# Side-chain choices for a minibinder against a DUF4252 protein

A lone tyrosine was the only aromatic residue in this site on a DUF4252 domain-containing protein from Oxalobacteraceae. Its neighbors were mostly small: alanines, serines, valines and a loop proline.

Target sequence: MRTLTRPILLFAVLAAAASARAGSPDGLNLVAIAAPSAASYAGALQRFVRHARDSGVQCGEYALNLAILHTVPPAQLTSELALQALHDKAKRKQLGRLLTGFRDKSVERGFDAALAYEVRQGQLRLYGISGASDEQPVVVTLPVAAAARQERFDVAACKAVASLPVLAEP

Starting minibinder, 79 residues: MGFFSDDKPFEEDVKDFMDELEKNIKKLKDNPKIVKELLEELISVIKEHKKYYDEKGEEAKFKEEEEKYKAYEKLLAKQ

In silico complex, binder last:
Amino acid sequence: MRTLTRPILLFAVLAAAASARAGSPDGLNLVAIAAPSAASYAGALQRFVRHARDSGVQCGEYALNLAILHTVPPAQLTSELALQALHDKAKRKQLGRLLTGFRDKSVERGFDAALAYEVRQGQLRLYGISGASDEQPVVVTLPVAAAARQERFDVAACKAVASLPVLAEP
Amino acid sequence: MGFFSDDKPFEEDVKDFMDELEKNIKKLKDNPKIVKELLEELISVIKEHKKYYDEKGEEAKFKEEEEKYKAYEKLLAKQ
């Protein structure tokens, strides 16, 4: 993962022709992008996805019973790029291409979305960036002290997943 | 809510989070701006934890959190 010595060159290309994979019928393949200020929430996000998977939770139109969360992003998927993608459509398209084109031994079909998060001015900010859509992401915010409680964090994370543009497309 | 979880009590969740914040402050010690931000986050969580114990009447635990609060406020002031 942090094996920057292995450029991501292979098979990156893919036709987005398979609309059957757009909703990820086998489950969401997610990658987490944590800003340094929010590194403390990585465990909470892992617990959210694991429990949602085990319990068959649905967030909006997304069933999480088969969701996979990759917690160490490839080097190219930085929190800085994710933040730029919030405000800049070209950066959002760039991030989307990196998401869908990524391949390695553990990621055969690329990522459906990134879940990015940062802390700013005492607020945890979570947002999803779709690999398939360049629509403006929805930012979910929660005070840091509230987000320290797993129950409150899970509600915010579920809302961020529910707001993913990929799932809003039929 | 389907919070997914489970059985963890509120106190355990908050303690785990504070432990993780402390670890990250140590890991990122060479970045003063981030350390300051993480200290502010930790102090915010400690304040909420103190409030929780105050509301529950847990005086010994409240005093323990108050000592942590004072220590971290002092550390933040040195940043």

Nothing here was measured, since every structure was predicted and every binding outcome inferred from those predictions. Each variant added one mutation to the incumbent, the best design up to that point, and was compared with it.

## The binder's two helices

L21M, in binder helix 1, ranked lower than the starting design. Methionine kept the position hydrophobic but traded a compact, branched side chain for a longer, more flexible one. Neither design could be placed on the target reliably, so no particular contact explained the loss.

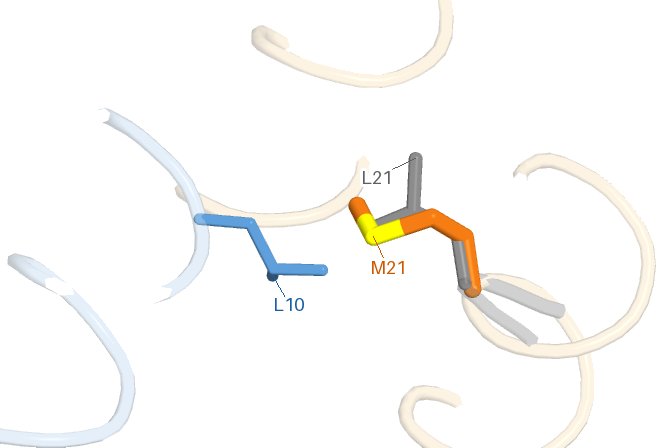
Binder mutation L21M near target L10, with the old binder laid onto the new pose, the old side chain in gray, the new one in orange and the target in blue. Dashes in these pictures mark polar contacts in a single prediction; the discussion ignores those that don't recur across predictions.

N24Q, about a turn farther along helix 1, was predicted to bind more weakly. Glutamine preserved the amide but set it one methylene farther from the backbone. That can matter because hydrogen bonds are sensitive to distance and angle, although both binding poses were too uncertain to show such an effect.

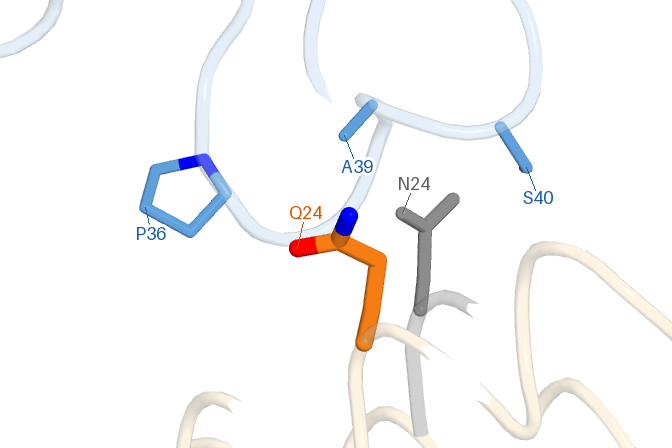
Binder mutation N24Q with target P36, A39 and S40.

L38F, in binder helix 2, gave a predicted loss. An aromatic ring needs more room than leucine, and a flatter space to lie in. With no dependable docking before or after, a poor fit remained only a possibility.

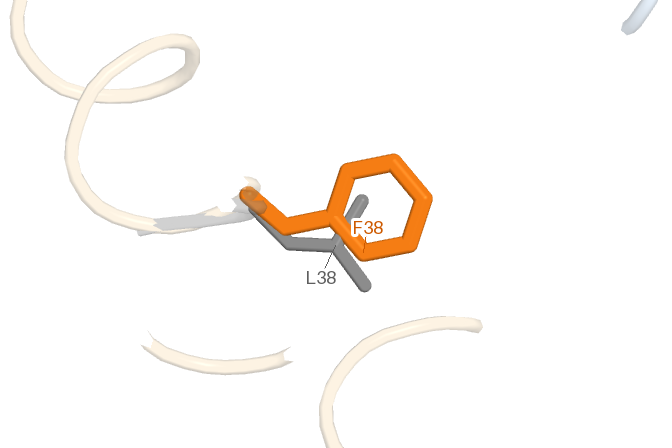
Binder mutation L38F, with the old binder laid onto the new pose and no target residue near enough to draw.

D13V, early in helix 1, ranked below the incumbent. It exchanged a charged hydrogen-bond acceptor for a nonpolar, beta-branched side chain. The binder's placement stayed unresolved, leaving the cause open.

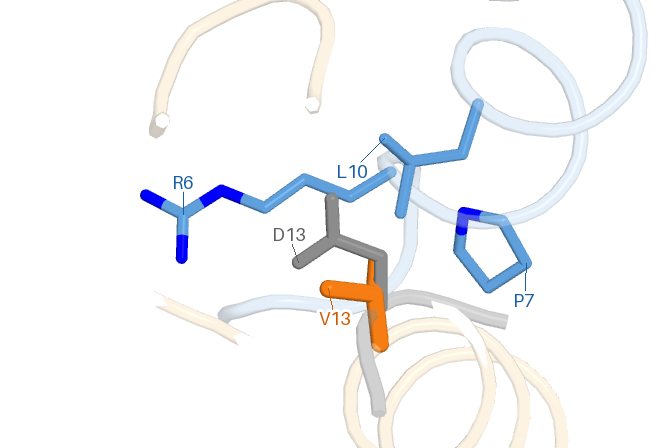
Binder mutation D13V near target R6, P7 and L10, with the old binder laid onto the new pose.

L21F returned to the middle of helix 1 and also ranked lower. Both a flexible chain and a rigid ring had now fared worse than leucine, which suggested that hydrophobicity alone was insufficient here. There was no trustworthy pose against which to check that inference.

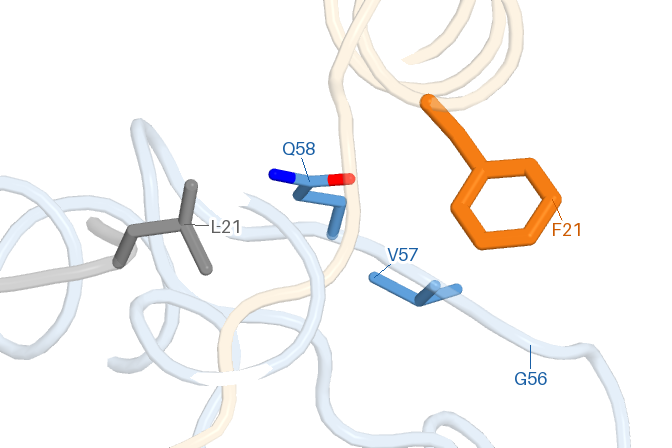
Binder mutation L21F near target G56, V57 and Q58, with the old binder laid onto the new pose.

F17Y, one turn earlier on the same helix, weakened predicted binding. The only addition was a hydroxyl at the tip of the ring, a group that is costly to bury without a hydrogen-bond partner. Neither model was certain enough to say whether that had happened.

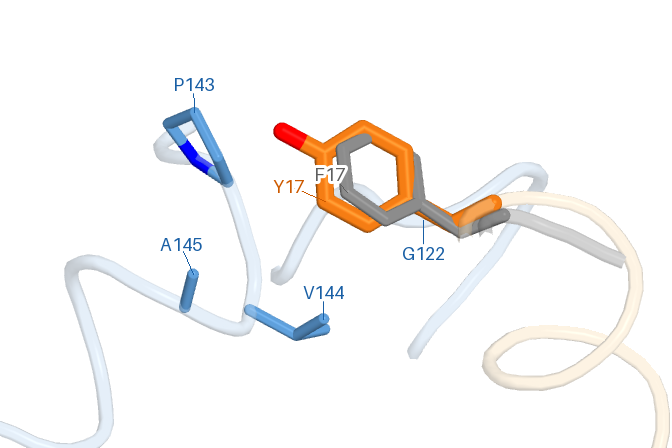
Binder mutation F17Y near target G122, P143, V144 and A145, with the old binder laid onto the new pose.

F17I was likewise a predicted loss. Isoleucine replaced the broad aromatic face with a smaller, branched group, and again no reliable contacts emerged. Phenylalanine had outranked both a more polar ring and an aliphatic substitute, and the starting design remained the incumbent.

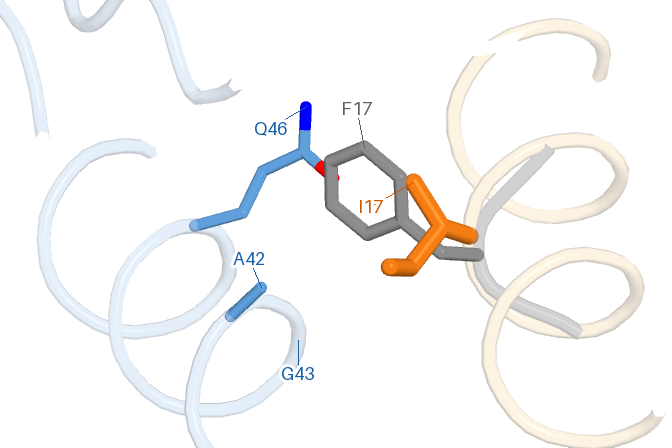
Binder mutation F17I near target A42, G43 and Q46, with the old binder laid onto the new pose.

## The start of binder helix 1

P9N ranked higher and became the incumbent. The proline version had lacked a credible pose, whereas this variant had an interface that could be read. Binder N9 itself made no consistent contact with the target, so its effect was probably indirect.

Proline restricts the backbone and has no amide hydrogen, while asparagine is more adaptable and can hydrogen-bond to the backbone at the beginning of a helix. The mutation may therefore have changed how helix 1 began and presented its side chains, though the contacts did not establish this.

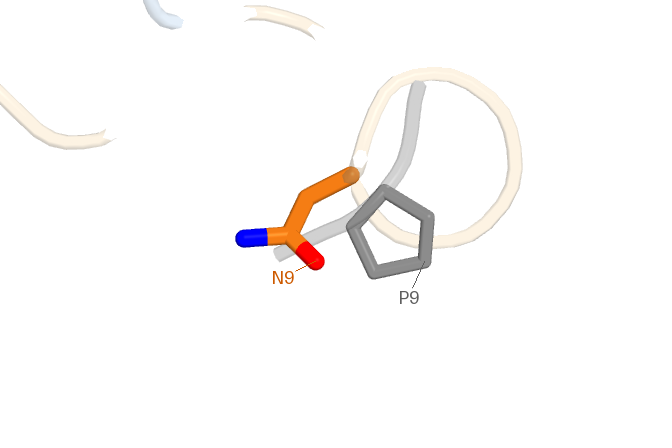
Binder mutation P9N, with no target residue near enough to draw.

## Opposite the target's proline, serines and valines

E20Y, made on the P9N background, ranked far lower. In the incumbent, binder E20 in helix 1 rested against target S40, itself in a helix. With tyrosine there, the binder no longer had a reliable placement. Glutamate can pack through its methylenes while leaving its charge in water, an arrangement that a bulky ring may have been unable to copy beside the small serine.

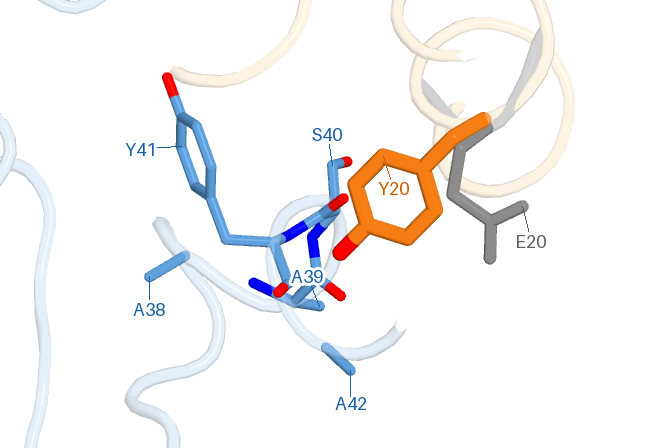
Binder mutation E20Y laid onto the earlier design's pose, with target A38, A39, S40, Y41 and A42.

I34F, near the start of binder helix 2, produced a large predicted loss. Binder I34 had lain against the ring of target P36, a natural pairing of two compact nonpolar surfaces. After the mutation, the docking became uncertain. Phenylalanine was still hydrophobic, so its size or shape was the likelier problem.

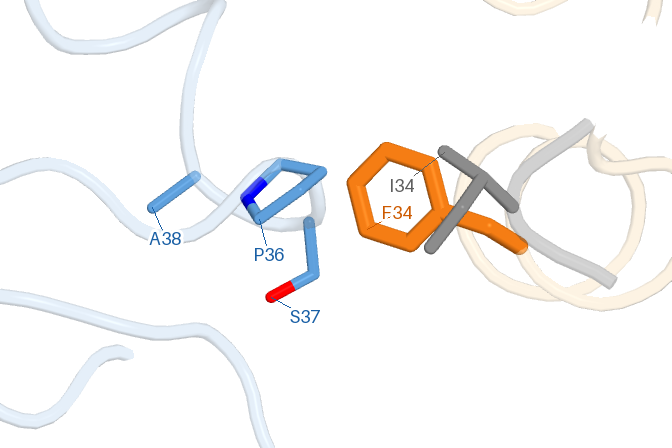
Binder mutation I34F laid onto the earlier design's pose, with target P36, S37 and A38.

I34H was predicted to bind much more weakly as well. Histidine offered a smaller, more polar ring, but the isoleucine contact with target P36 again gave way to an unresolved pose. Two flat rings of different polarity had both lost heavily, suggesting that this position suited a branched aliphatic side chain.

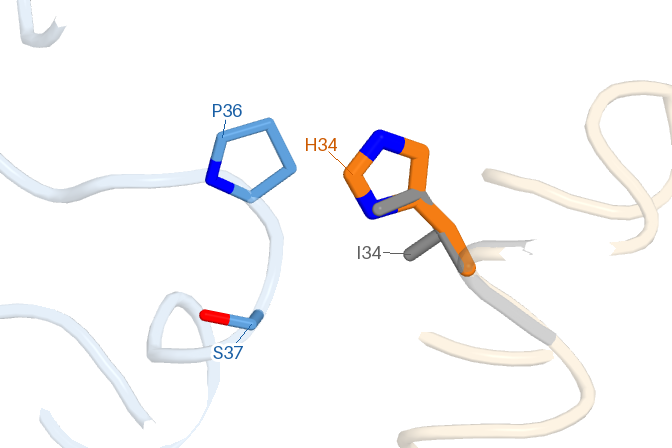
Binder mutation I34H laid onto the earlier design's pose, with target P36 and S37.

E41Y, in the middle of helix 2, fell far below the incumbent. Binder E41 had touched both target V119, in a strand, and target V144, in a helix. Two valines might seem good partners for an aromatic ring, yet the tyrosine variant could not be docked with confidence. Perhaps the slender glutamate fitted along them where a ring could not, although loss of its charge may also have mattered.

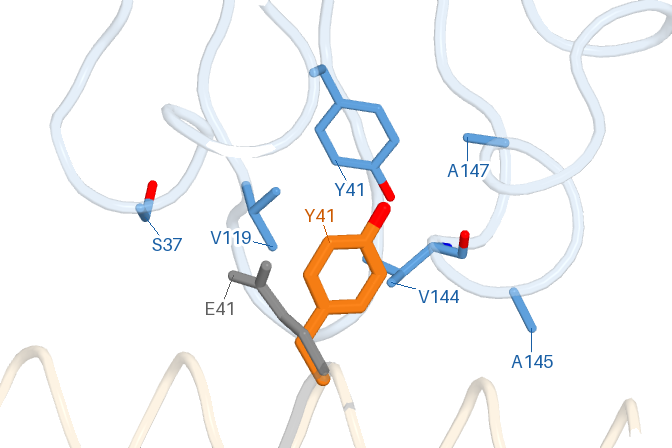
Binder mutation E41Y laid onto the earlier design's pose, with target S37, Y41, V119, V144, A145 and A147.

E20K reversed a charge on helix 1 and brought a steep predicted loss. The glutamate's packing against target S40 was replaced by no dependable interface. Lysine also has flexible methylenes, so ring bulk could not account for both results at binder position 20. Tyrosine and lysine each removed a negative charge and lengthened the side chain, and either change could have been responsible.

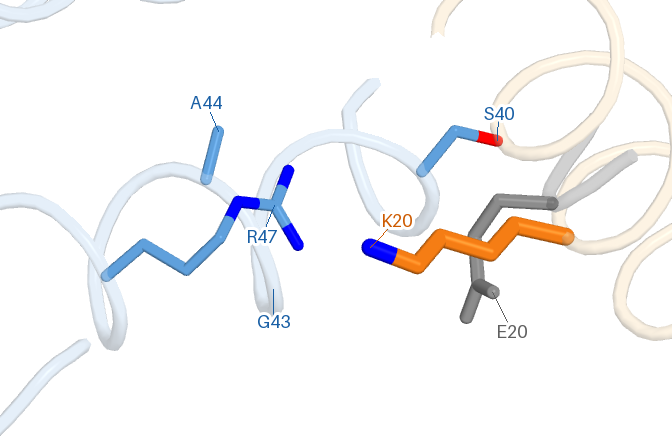
Binder mutation E20K laid onto the earlier design's pose, with target S40, G43, A44 and R47.

L38N, in helix 2, ranked much lower. Binder L38 had sat against S37 in the target loop, while the asparagine variant had no settled pose. A neighboring serine evidently did not guarantee a useful hydrogen bond. Asparagine offers less nonpolar surface and favors helices less than leucine, so it may have disturbed the packing or the helix itself. The incumbent still carried P9N alone.

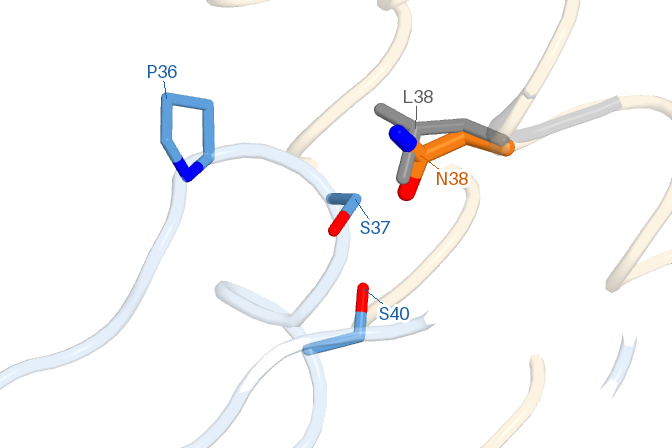
Binder mutation L38N laid onto the earlier design's pose, with target P36, S37 and S40.

## The far ends of the binder helices

H49L, late in helix 2, gave a large predicted gain and was carried forward with P9N. Neither histidine nor leucine at this position touched the target consistently. The visible change lay one turn away, where binder V45 gave up its contact with target A148 and packed against target A145 instead.

Leucine favors helices and packs readily among nonpolar side chains, so it may have steadied the binder and adjusted how helix 2 met the target. That was only an inference, as exchanging one alanine contact for another hardly explained so large a gain.

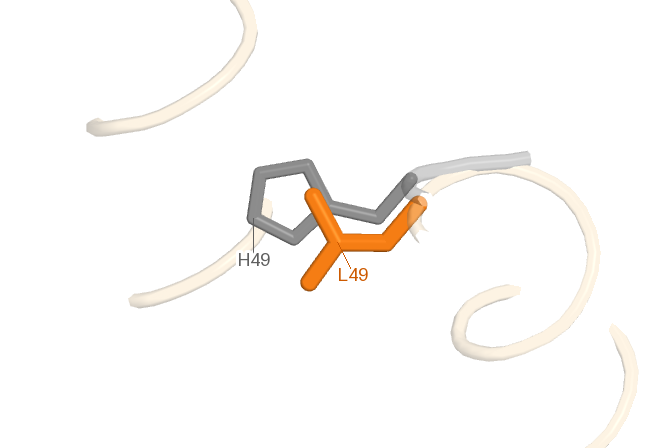
Binder mutation H49L, with no target residue near enough to draw.

L28Y, at the end of helix 1, was predicted to bind more tightly than the P9N/H49L incumbent and was kept. Binder L28 had made no persistent target contact, but Y28 reached target P36. Aromatic faces pair well with proline, whose ring hydrogens can interact with their electron cloud, so this added contact plausibly supplied the gain. Rings had fared badly at binder position 34 beside the same proline, suggesting that the direction of approach mattered.

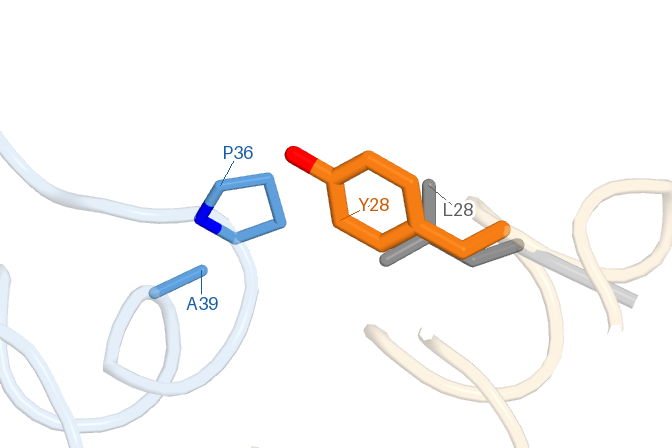
Binder mutation L28Y with target P36 and A39.

## The whole interface

The best design overall was P9N/L28Y/H49L. It ranked far above the start, and its interface was predicted with confidence.

Final sequence: MGFFSDDKNFEEDVKDFMDELEKNIKKYKDNPKIVKELLEELISVIKELKKYYDEKGEEAKFKEEEEKYKAYEKLLAKQ

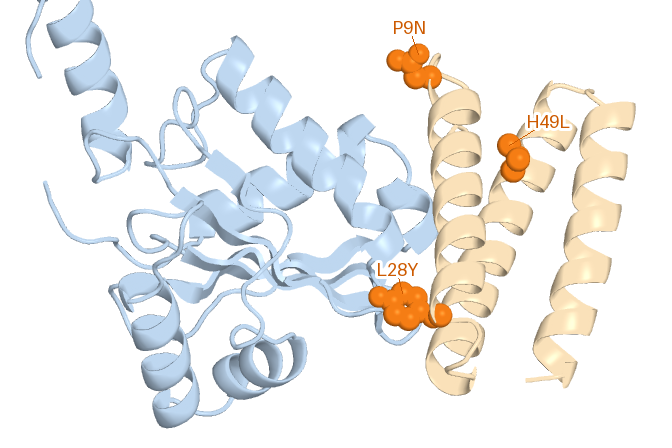
The whole final complex, with the target in pale blue, the binder in pale orange and the side chains changed by P9N/L28Y/H49L as orange spheres.

The predictions favored two binder helices spanning two stretches of the target, P36 to Y41 and V144 to Q150. On helix 1, binder F17 bridged them by contacting target S40, Y41 and A148. Binder E20 and L21 also packed around target S40, and binder N24 hydrogen-bonded to it. Near the start of that helix, binder F10 lay against target R149, while binder D13 formed a hydrogen bond to the backbone of target Q150.

The preferred binder side chains on this face were aspartate at 13, an unsubstituted aromatic ring at 17, glutamate at 20, leucine at 21 and a short amide at 24. Except at position 20, the alternatives were compared without a reliable pose, so the final contacts offered only a tentative explanation for those preferences.

At the target loop, the models favored an aromatic at binder position 28 and a branched aliphatic at 34, both against target P36, with leucine at binder position 38 against target S37. Binder position 41 did better with glutamate than with tyrosine across target V119 and V144. Binder E37 also met target S37, and binder V45 and E48 covered target A145, but these three, like binder F10, were never varied. Away from direct contact, asparagine at binder position 9 and leucine at 49 were preferred.

By these predictions, the binder changes most worth avoiding were rings at 34, tyrosine at 20 or 41, a charge reversal at 20 and a small polar residue at 38. The models favored keeping the existing contact side chains intact and adding an aromatic from a position that had not yet engaged the target.